User: How can a small helical protein grip a site where greasy side chains lie among charged ones? The target is a VOC family protein from Paenibacillaceae.

Target sequence: MSAEVMEFTFHHIGLACKSLAAEIKTHESLGYVVEGAPFHDPIQQINGIFIVHGPMRIELIEPAGDHSPVLNILARGIKMYHQCFECLDIHKSISDLEAQGAHTIVEPTPAVAFGGRPISFLMLRTRLIVELIQR

Starting minibinder: MDIEEAERAIERYEKKIEELDEDDLDEILEINKRAREYVKEHGPSEEILELLRRARNLIFMYQALR

Co-folded model of the target and the binder:
């Protein structure tokens, strides 16, 4: 880690799955371990849990309702679909990324997964979707 | 913002979700932006929140299908 304070620190990759339990078991075979407790977000209609292996953190996400955004992702056979970074000041980070051609998709909003810390989603100029968490 | 017009555009894009091009994405991103601005100015409603959900789904699926 550099001696400078990093504006963005990698946090996790989001992985859509049909079942948290099945995906945990599969990833444990690769050396991942569960980090923390499972969580439920009734607004987004998902259940989630984090797993870790060295520097890698994955947010496993399964649908929990008929309007879950994960349902469409799963229907297309897609699993890993976003990266997430912690940032020092989420509003400044959004402004900086927009100046580089990013588009905000979701305004900062509290997230259950992070104890109410605000999150945001943006599409970068190259069409990659990233999630930001306020540090 | 003309919410009915935006809803008709989103419906058309949903019908061609696997064939969206960059011009389509640009309009969807603009609809998302205008809807977010609408919420900041007028507060949420069931109608505008549903429009936001649909637009966001298209944006996520654009990346995912590419």
């Amino acid at each position: 880690m550099s001696a400078e304070v990093m504006e963005f620190t990698f946090h996790h990759i989001g992985l859509a799955c049909k079942s948290l339990a099945a995906e945990i078991k599969t990833h444990e075979s690769l050396g991942y371990v569960v980090e923390g407790a499972p969580f439920h977000d009734p607004i987004q209609q998902i259940n989630g849990i984090f797993i870790v292996h060295g520097p890698m953190r994955i947010e496993l996400i399964e649908p929990a309702g008929d309007h879950s955004p994960v349902l469409n992702i799963l229907a297309r056979g897609i699993k890993m679909y976003h990266q997430c970074f912690e940032c020092l000041d989420i509003h400044k980070s959004i402004s900086d990324l927009e100046a580089q051609g990013a588009h905000t998709i979701v305004e900062p909003t509290p997230a259950v997964a992070f104890g109410g810390r605000p999150i945001s989603f943006l599409m970068l100029r190259t069409r990659l979707i990233v999630e930001l968490i306020q540090r | 913002m003309d919410i009915e017009e935006a809803e008709r555009a989103i419906e058309r894009y949903e019908k061609k979700i696997e064939e969206l091009d960059e011009d389509d994405l640009d309009e969807i991103l603009e609809i998302n932006k205008r809807a977010r601005e609408y919420v900041k100015e007028h507060g949420p409603s069931e109608e505008i929140l549903e429009l936001l959900r649909r637009a966001r789904n298209l944006i996520f699926m654009y990346q995912a299908l590419r």

Expert: It has to cover nonpolar surface while giving nearby charges suitable partners. Here the binder's second and third helices face target strand residues such as Y81, I105, F121 and I129, bordered by R76, E107 and R127. All structures and binding effects discussed here are computed, not measured.

User: What happens with E18->W, N32->L, R56->D and F60->I in the binder?

Expert: This mutant is expected to be a much weaker binder, and cannot be placed reliably. Originally, E18 pairs with target R76, N32 and R56 hydrogen-bond to the target's I105 backbone, and F60 lies against Y81, I105, F121 and I129. Any of these could be the costly change.

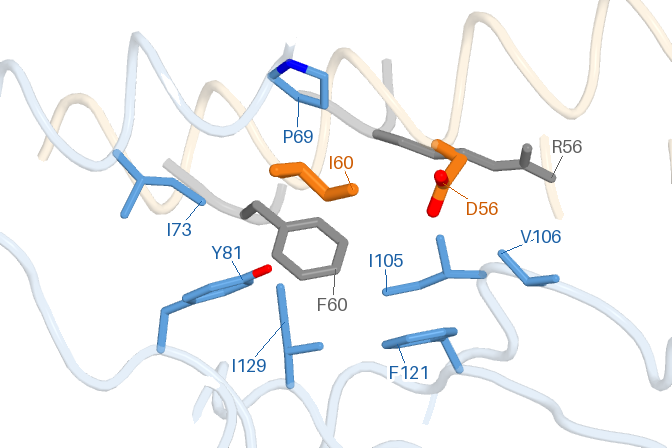
Binder F60->I and R56->D near target Y81, I105 and F121, with old side chains gray, new ones orange and target residues blue. Throughout, dashed lines are the polar contacts of just the one model drawn; a bond that most other predictions lack is treated as absent in the text.

User: And E22->W, N32->S, I59->Y and F60->L?

Expert: Predicted binding is greatly reduced, again without a dependable structure. Tryptophan cannot form E22's salt bridge to target R127, and tyrosine may crowd the spot where I59 meets I105 and M123.

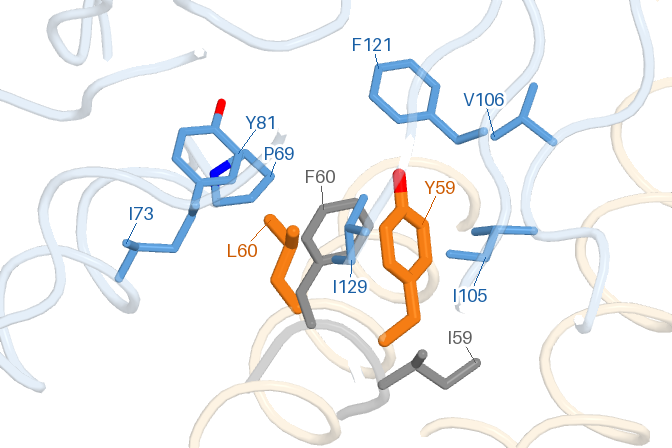
Binder F60->L and I59->Y near target Y81, I105 and I129.

User: What about L29->I, Q63->K and A64->V?

Expert: The modelled interaction gets far weaker, leaving the binder's position uncertain. L29 normally touches target H103, A64 touches I78, and Q63 hydrogen-bonds to the Y81 and I129 backbone. Isoleucine and valine branch near the backbone, which may suit these helical positions poorly.

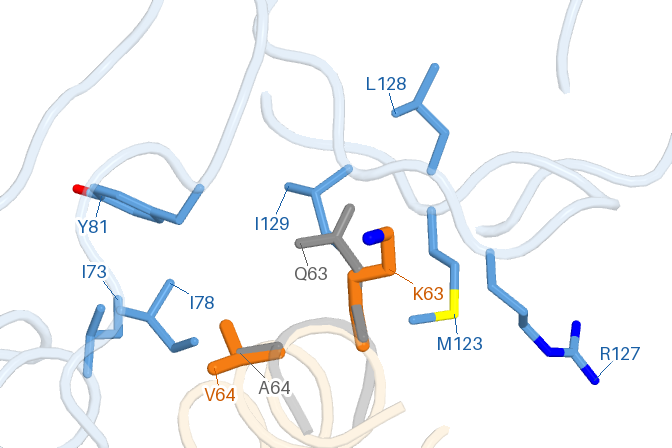
Binder Q63->K and A64->V near target I78, Y81 and I129.

User: Suppose we take E18->Y, K40->M, R56->F and N57->Y.

Expert: That is predicted to impair binding severely. Both tyrosines hydrogen-bond to target R76, and F56 reaches F121. However, salt bridges to R76 and E107 disappear, as does R56's backbone hydrogen bond, and the new rings apparently cannot compensate.

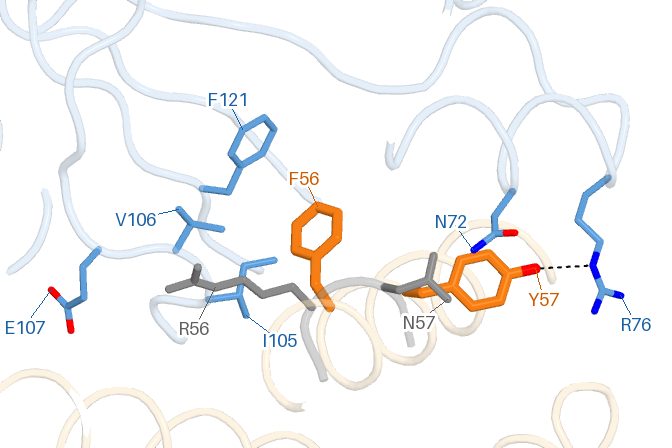
Binder R56->F and N57->Y near target N72, R76 and I105.

User: How do N57->D and I59->L fare?

Expert: Predicted binding is improved, so this becomes the working design. In the third helix, D57 trades a hydrogen bond with target N72 for contact with P69, while L59 keeps I105 and M123. Binder R56 loses its backbone hydrogen bond, so the contacts don't readily explain the gain.

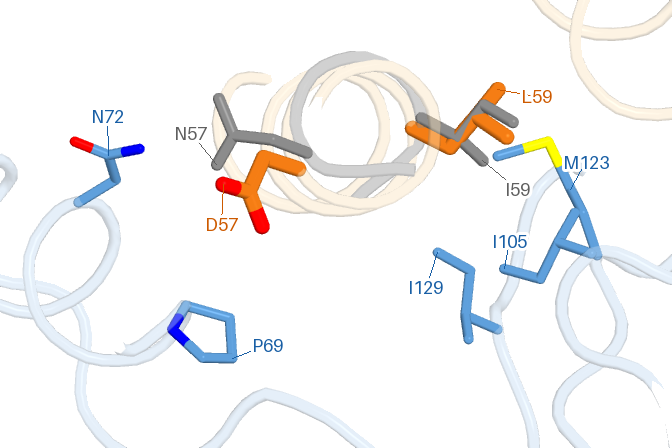
Binder I59->L and N57->D near target P69, N72, I105 and M123.

User: What do I17->W, F60->L and Q63->I do?

Expert: The mutant is expected to bind far more weakly. W17 rests on target R76, but L60 contacts P69 and I73 instead of Y81, F121 and I129, and the side chain of I63 cannot make glutamine's hydrogen bonds.

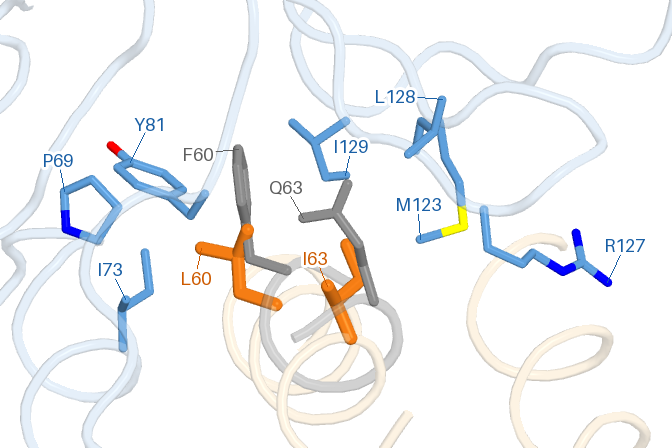
Binder Q63->I and F60->L near target I73, Y81 and I129.

User: And F60->I, M61->V and L65->F?

Expert: They are predicted to impair binding heavily. I60 keeps target Y81 but misses F121 and I129, V61 loses I73, and F65 leans on R76. Isoleucine probably cannot span the nonpolar patch as phenylalanine's ring does.

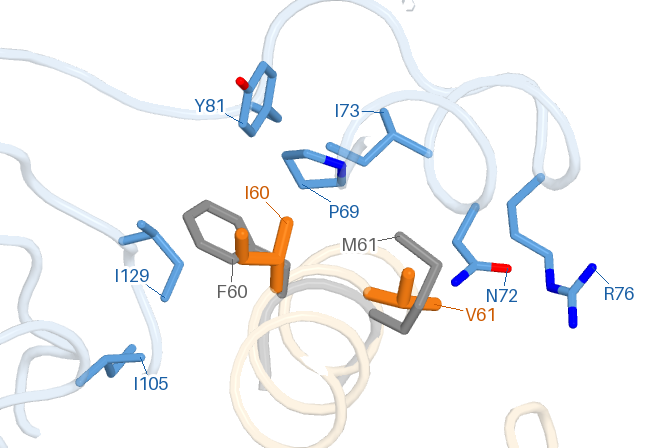
Binder F60->I and M61->V near target I73, R76 and Y81.

User: What comes of E18->D, L25->V and Q63->S?

Expert: The modelled interaction gets stronger, and all three enter the working design. Loop residue D18 retains the salt bridge to target R76. V25 only grazes M123, which binder L29 now reaches, and S63 hydrogen-bonds to the backbone of R127 and I129. Shorter side chains may let the helices settle more comfortably.

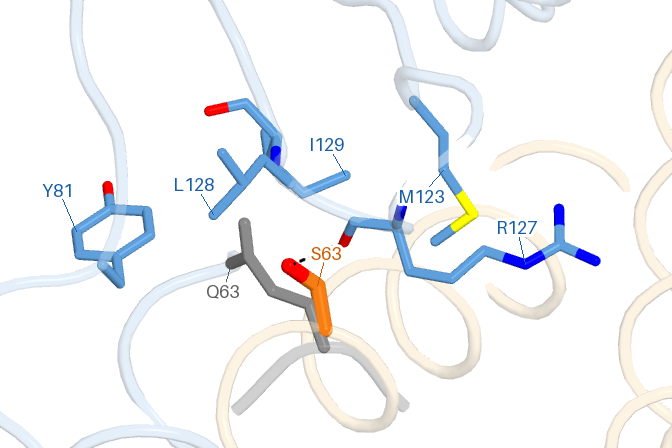
Binder Q63->S near target Y81, R127 and I129.

User: How about R36->S, E50->R, R53->D and A64->V?

Expert: Predicted binding is sharply reduced. S36 gives up arginine's hydrogen bond to the target's T104 backbone and its salt bridge with E107, plausibly the main cost. Neither R50 nor D53 makes lasting contact, while V64 adds Y81.

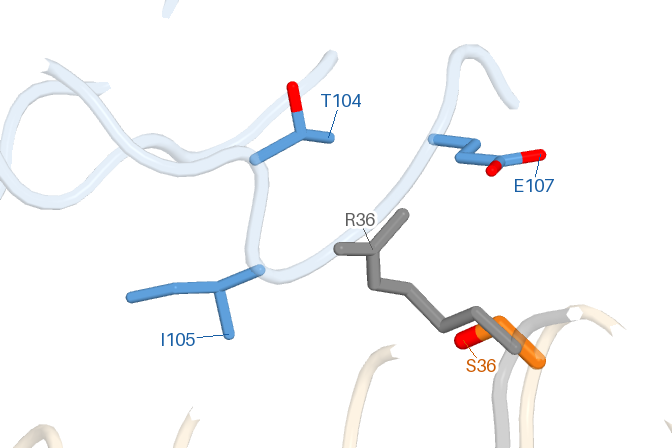
Binder R36->S near target T104 and E107.

User: What about I17->P, M61->L, S63->G and L65->K?

Expert: This is expected to be a stronger binder, and becomes the working design. L61 keeps target R76 but releases N72 and I73; P17, G63 and K65 merely brush the target. Elsewhere, binder R56 hydrogen-bonds to the H67 backbone and R66 meets R127, suggesting that the third helix seats differently.

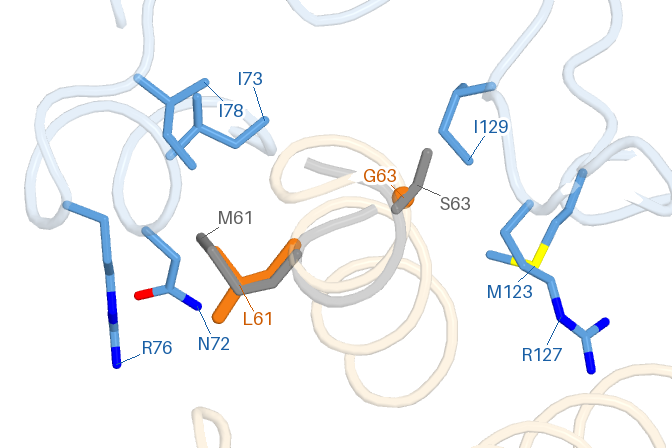
Binder M61->L and S63->G near target R76, R127 and I129.

User: And E22->Y with V25->L?

Expert: The modelled interaction gets weaker. L25 regains contact with target M123 and R127, but R127 loses its salt bridges to both binder E22 and D26. That arginine seems better served by carboxylates than by nonpolar contact.

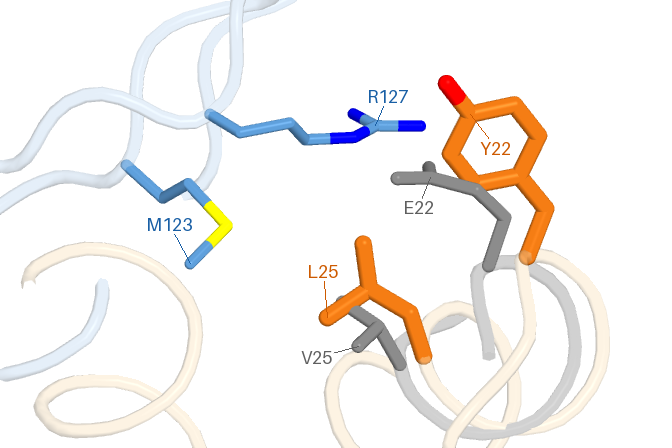
Binder V25->L and E22->Y near target M123 and R127.

User: What happens with K15->E, L29->F, N32->H and A64->V?

Expert: Predicted binding is greatly reduced. Position 15 stays off the interface, and F29, H32 and V64 keep their predecessors' partners. Yet both salt bridges to target R127 and the hydrogen bond from binder R36 to T104 vanish, perhaps because the added bulk displaces the second helix.

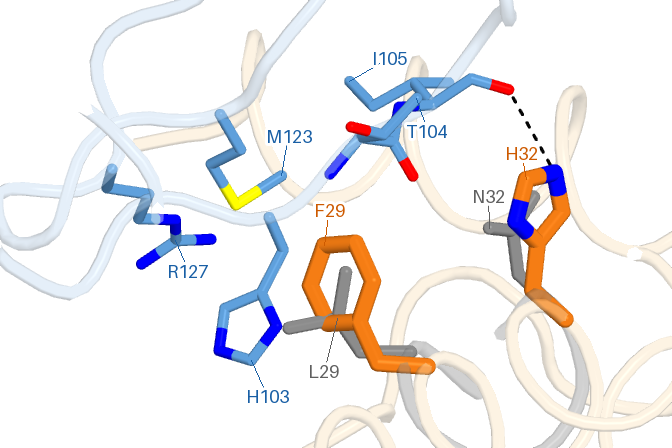
Binder L29->F and N32->H near target H103, I105 and M123.

User: How do R53->W, R56->D and F60->T fare?

Expert: They are predicted to impair binding severely, and no trustworthy complex emerges. In the working design, R53 and R56 engage the target loop around H67. Aspartate lacks arginine's reach and hydrogen-bond donors, and threonine likely leaves much of F60's patch uncovered.

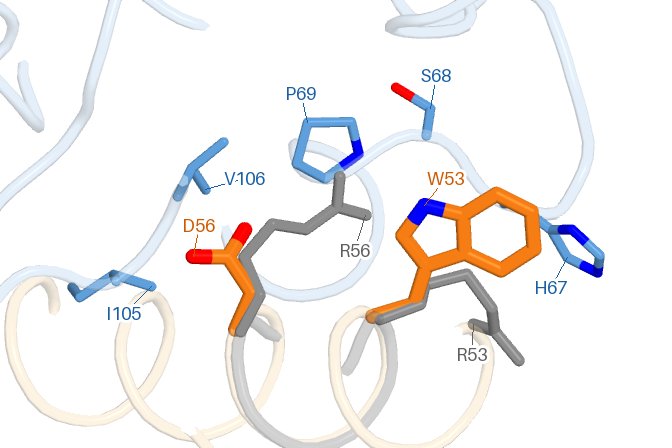
Binder R53->W and R56->D, overlaid on the earlier design's pose, near target H67, P69 and I105.

User: What about D18->T, K40->I, R53->L and A64->G?

Expert: This mutant is expected to be a weaker binder. L53 still touches target H67, but T18 and I40 forfeit the salt bridges to R76 and E107. G64, lacking alanine's methyl group, only skims I78 and Y81.

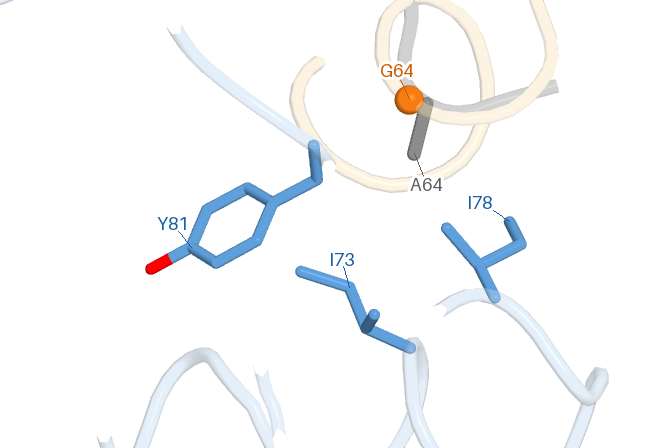
Binder A64->G near target I78 and Y81.

User: And K40->R, R56->K, L59->I and R66->A?

Expert: Predicted binding is reduced. R40, I59 and A66 keep the same partners, but K56 loses target P69 and the H67 backbone hydrogen bond. Positive charge alone may not replace arginine's longer, forked side chain.

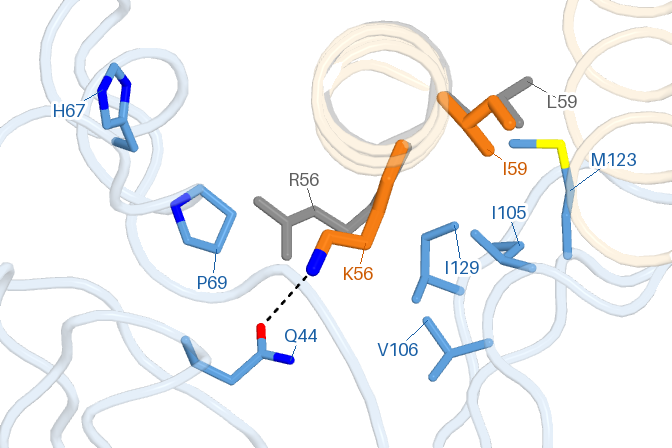
Binder R56->K and L59->I near target H67, P69 and I105.

User: What do D18->E, D57->N, L61->M and G63->Q do?

Expert: The modelled interaction gets much weaker with these starting residues restored. Q63 recovers its backbone hydrogen bonds and M61 reaches target N72, but E18 no longer pairs with R76, and binder R56 leaves H67 and P69. The longer side chains may disturb the third helix's seating.

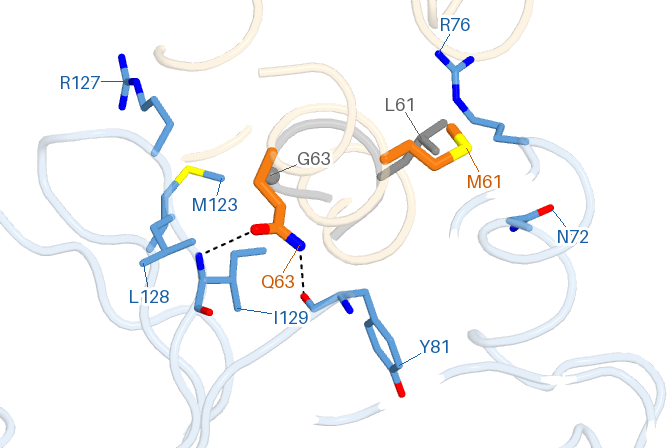
Binder G63->Q and L61->M near target N72, Y81 and I129.

User: How about D26->E, R36->A, L59->N and L61->K?

Expert: The mutant is expected to be a far weaker binder, with no reliable placement. A36 cannot pair with target E107, N59 puts a polar group where leucine meets I105 and M123, and K61 may repel R76.

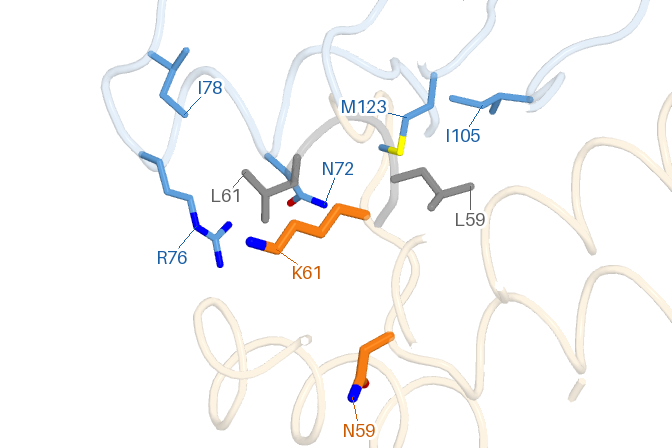
Binder L59->N and L61->K, overlaid on the earlier design's pose, near target R76, I105 and M123.

User: And I3->L with G63->A?

Expert: These substitutions are predicted to impair binding. Position 3, in the first helix, has no steady target contact either way, so A63 is the likelier cause. It presses on target I129 while binder R66 loses R127, hinting that even a methyl group shifts the helix end.

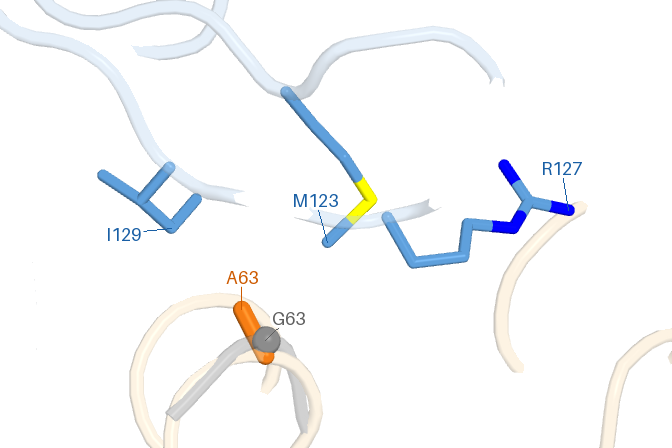
Binder G63->A near target R127 and I129.

User: Which design comes out best, and what does this target want?

Expert: The best carries I17->P, E18->D, L25->V, N57->D, I59->L, M61->L, Q63->G and L65->K. It is expected to be a much stronger binder than the start, with a confidently modelled interface.

Final sequence: MDIEEAERAIERYEKKPDELDEDDVDEILEINKRAREYVKEHGPSEEILELLRRARDLLFLYGAKR

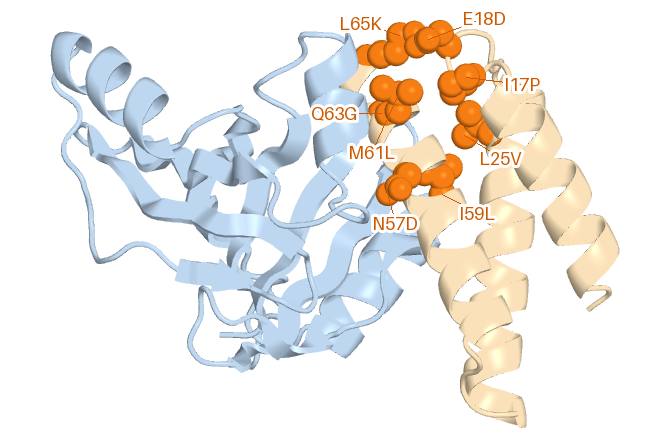
The whole final complex, with the target pale blue, the binder pale orange and side chains that differ from the start as orange spheres.

Substitutions always come in groups here, so single-position preferences are inferences. The predictions favor a nonpolar center on the binder: F60 across target P69, Y81, I105, F121 and I129, with leucines at 29, 59 and 61. They favor small residues nearby, glycine at 63 and alanine at 64.

Around this center, they favor matched charges: binder D18 for target R76, E22 and D26 for R127, and R36 and K40 for E107. Binder N32 and R56 supply hydrogen bonds to the target backbone at I105 and H67. The predictions argue against shrinking F60, replacing R36 or R56, putting valine at 64, or trading salt bridges for nonpolar contact.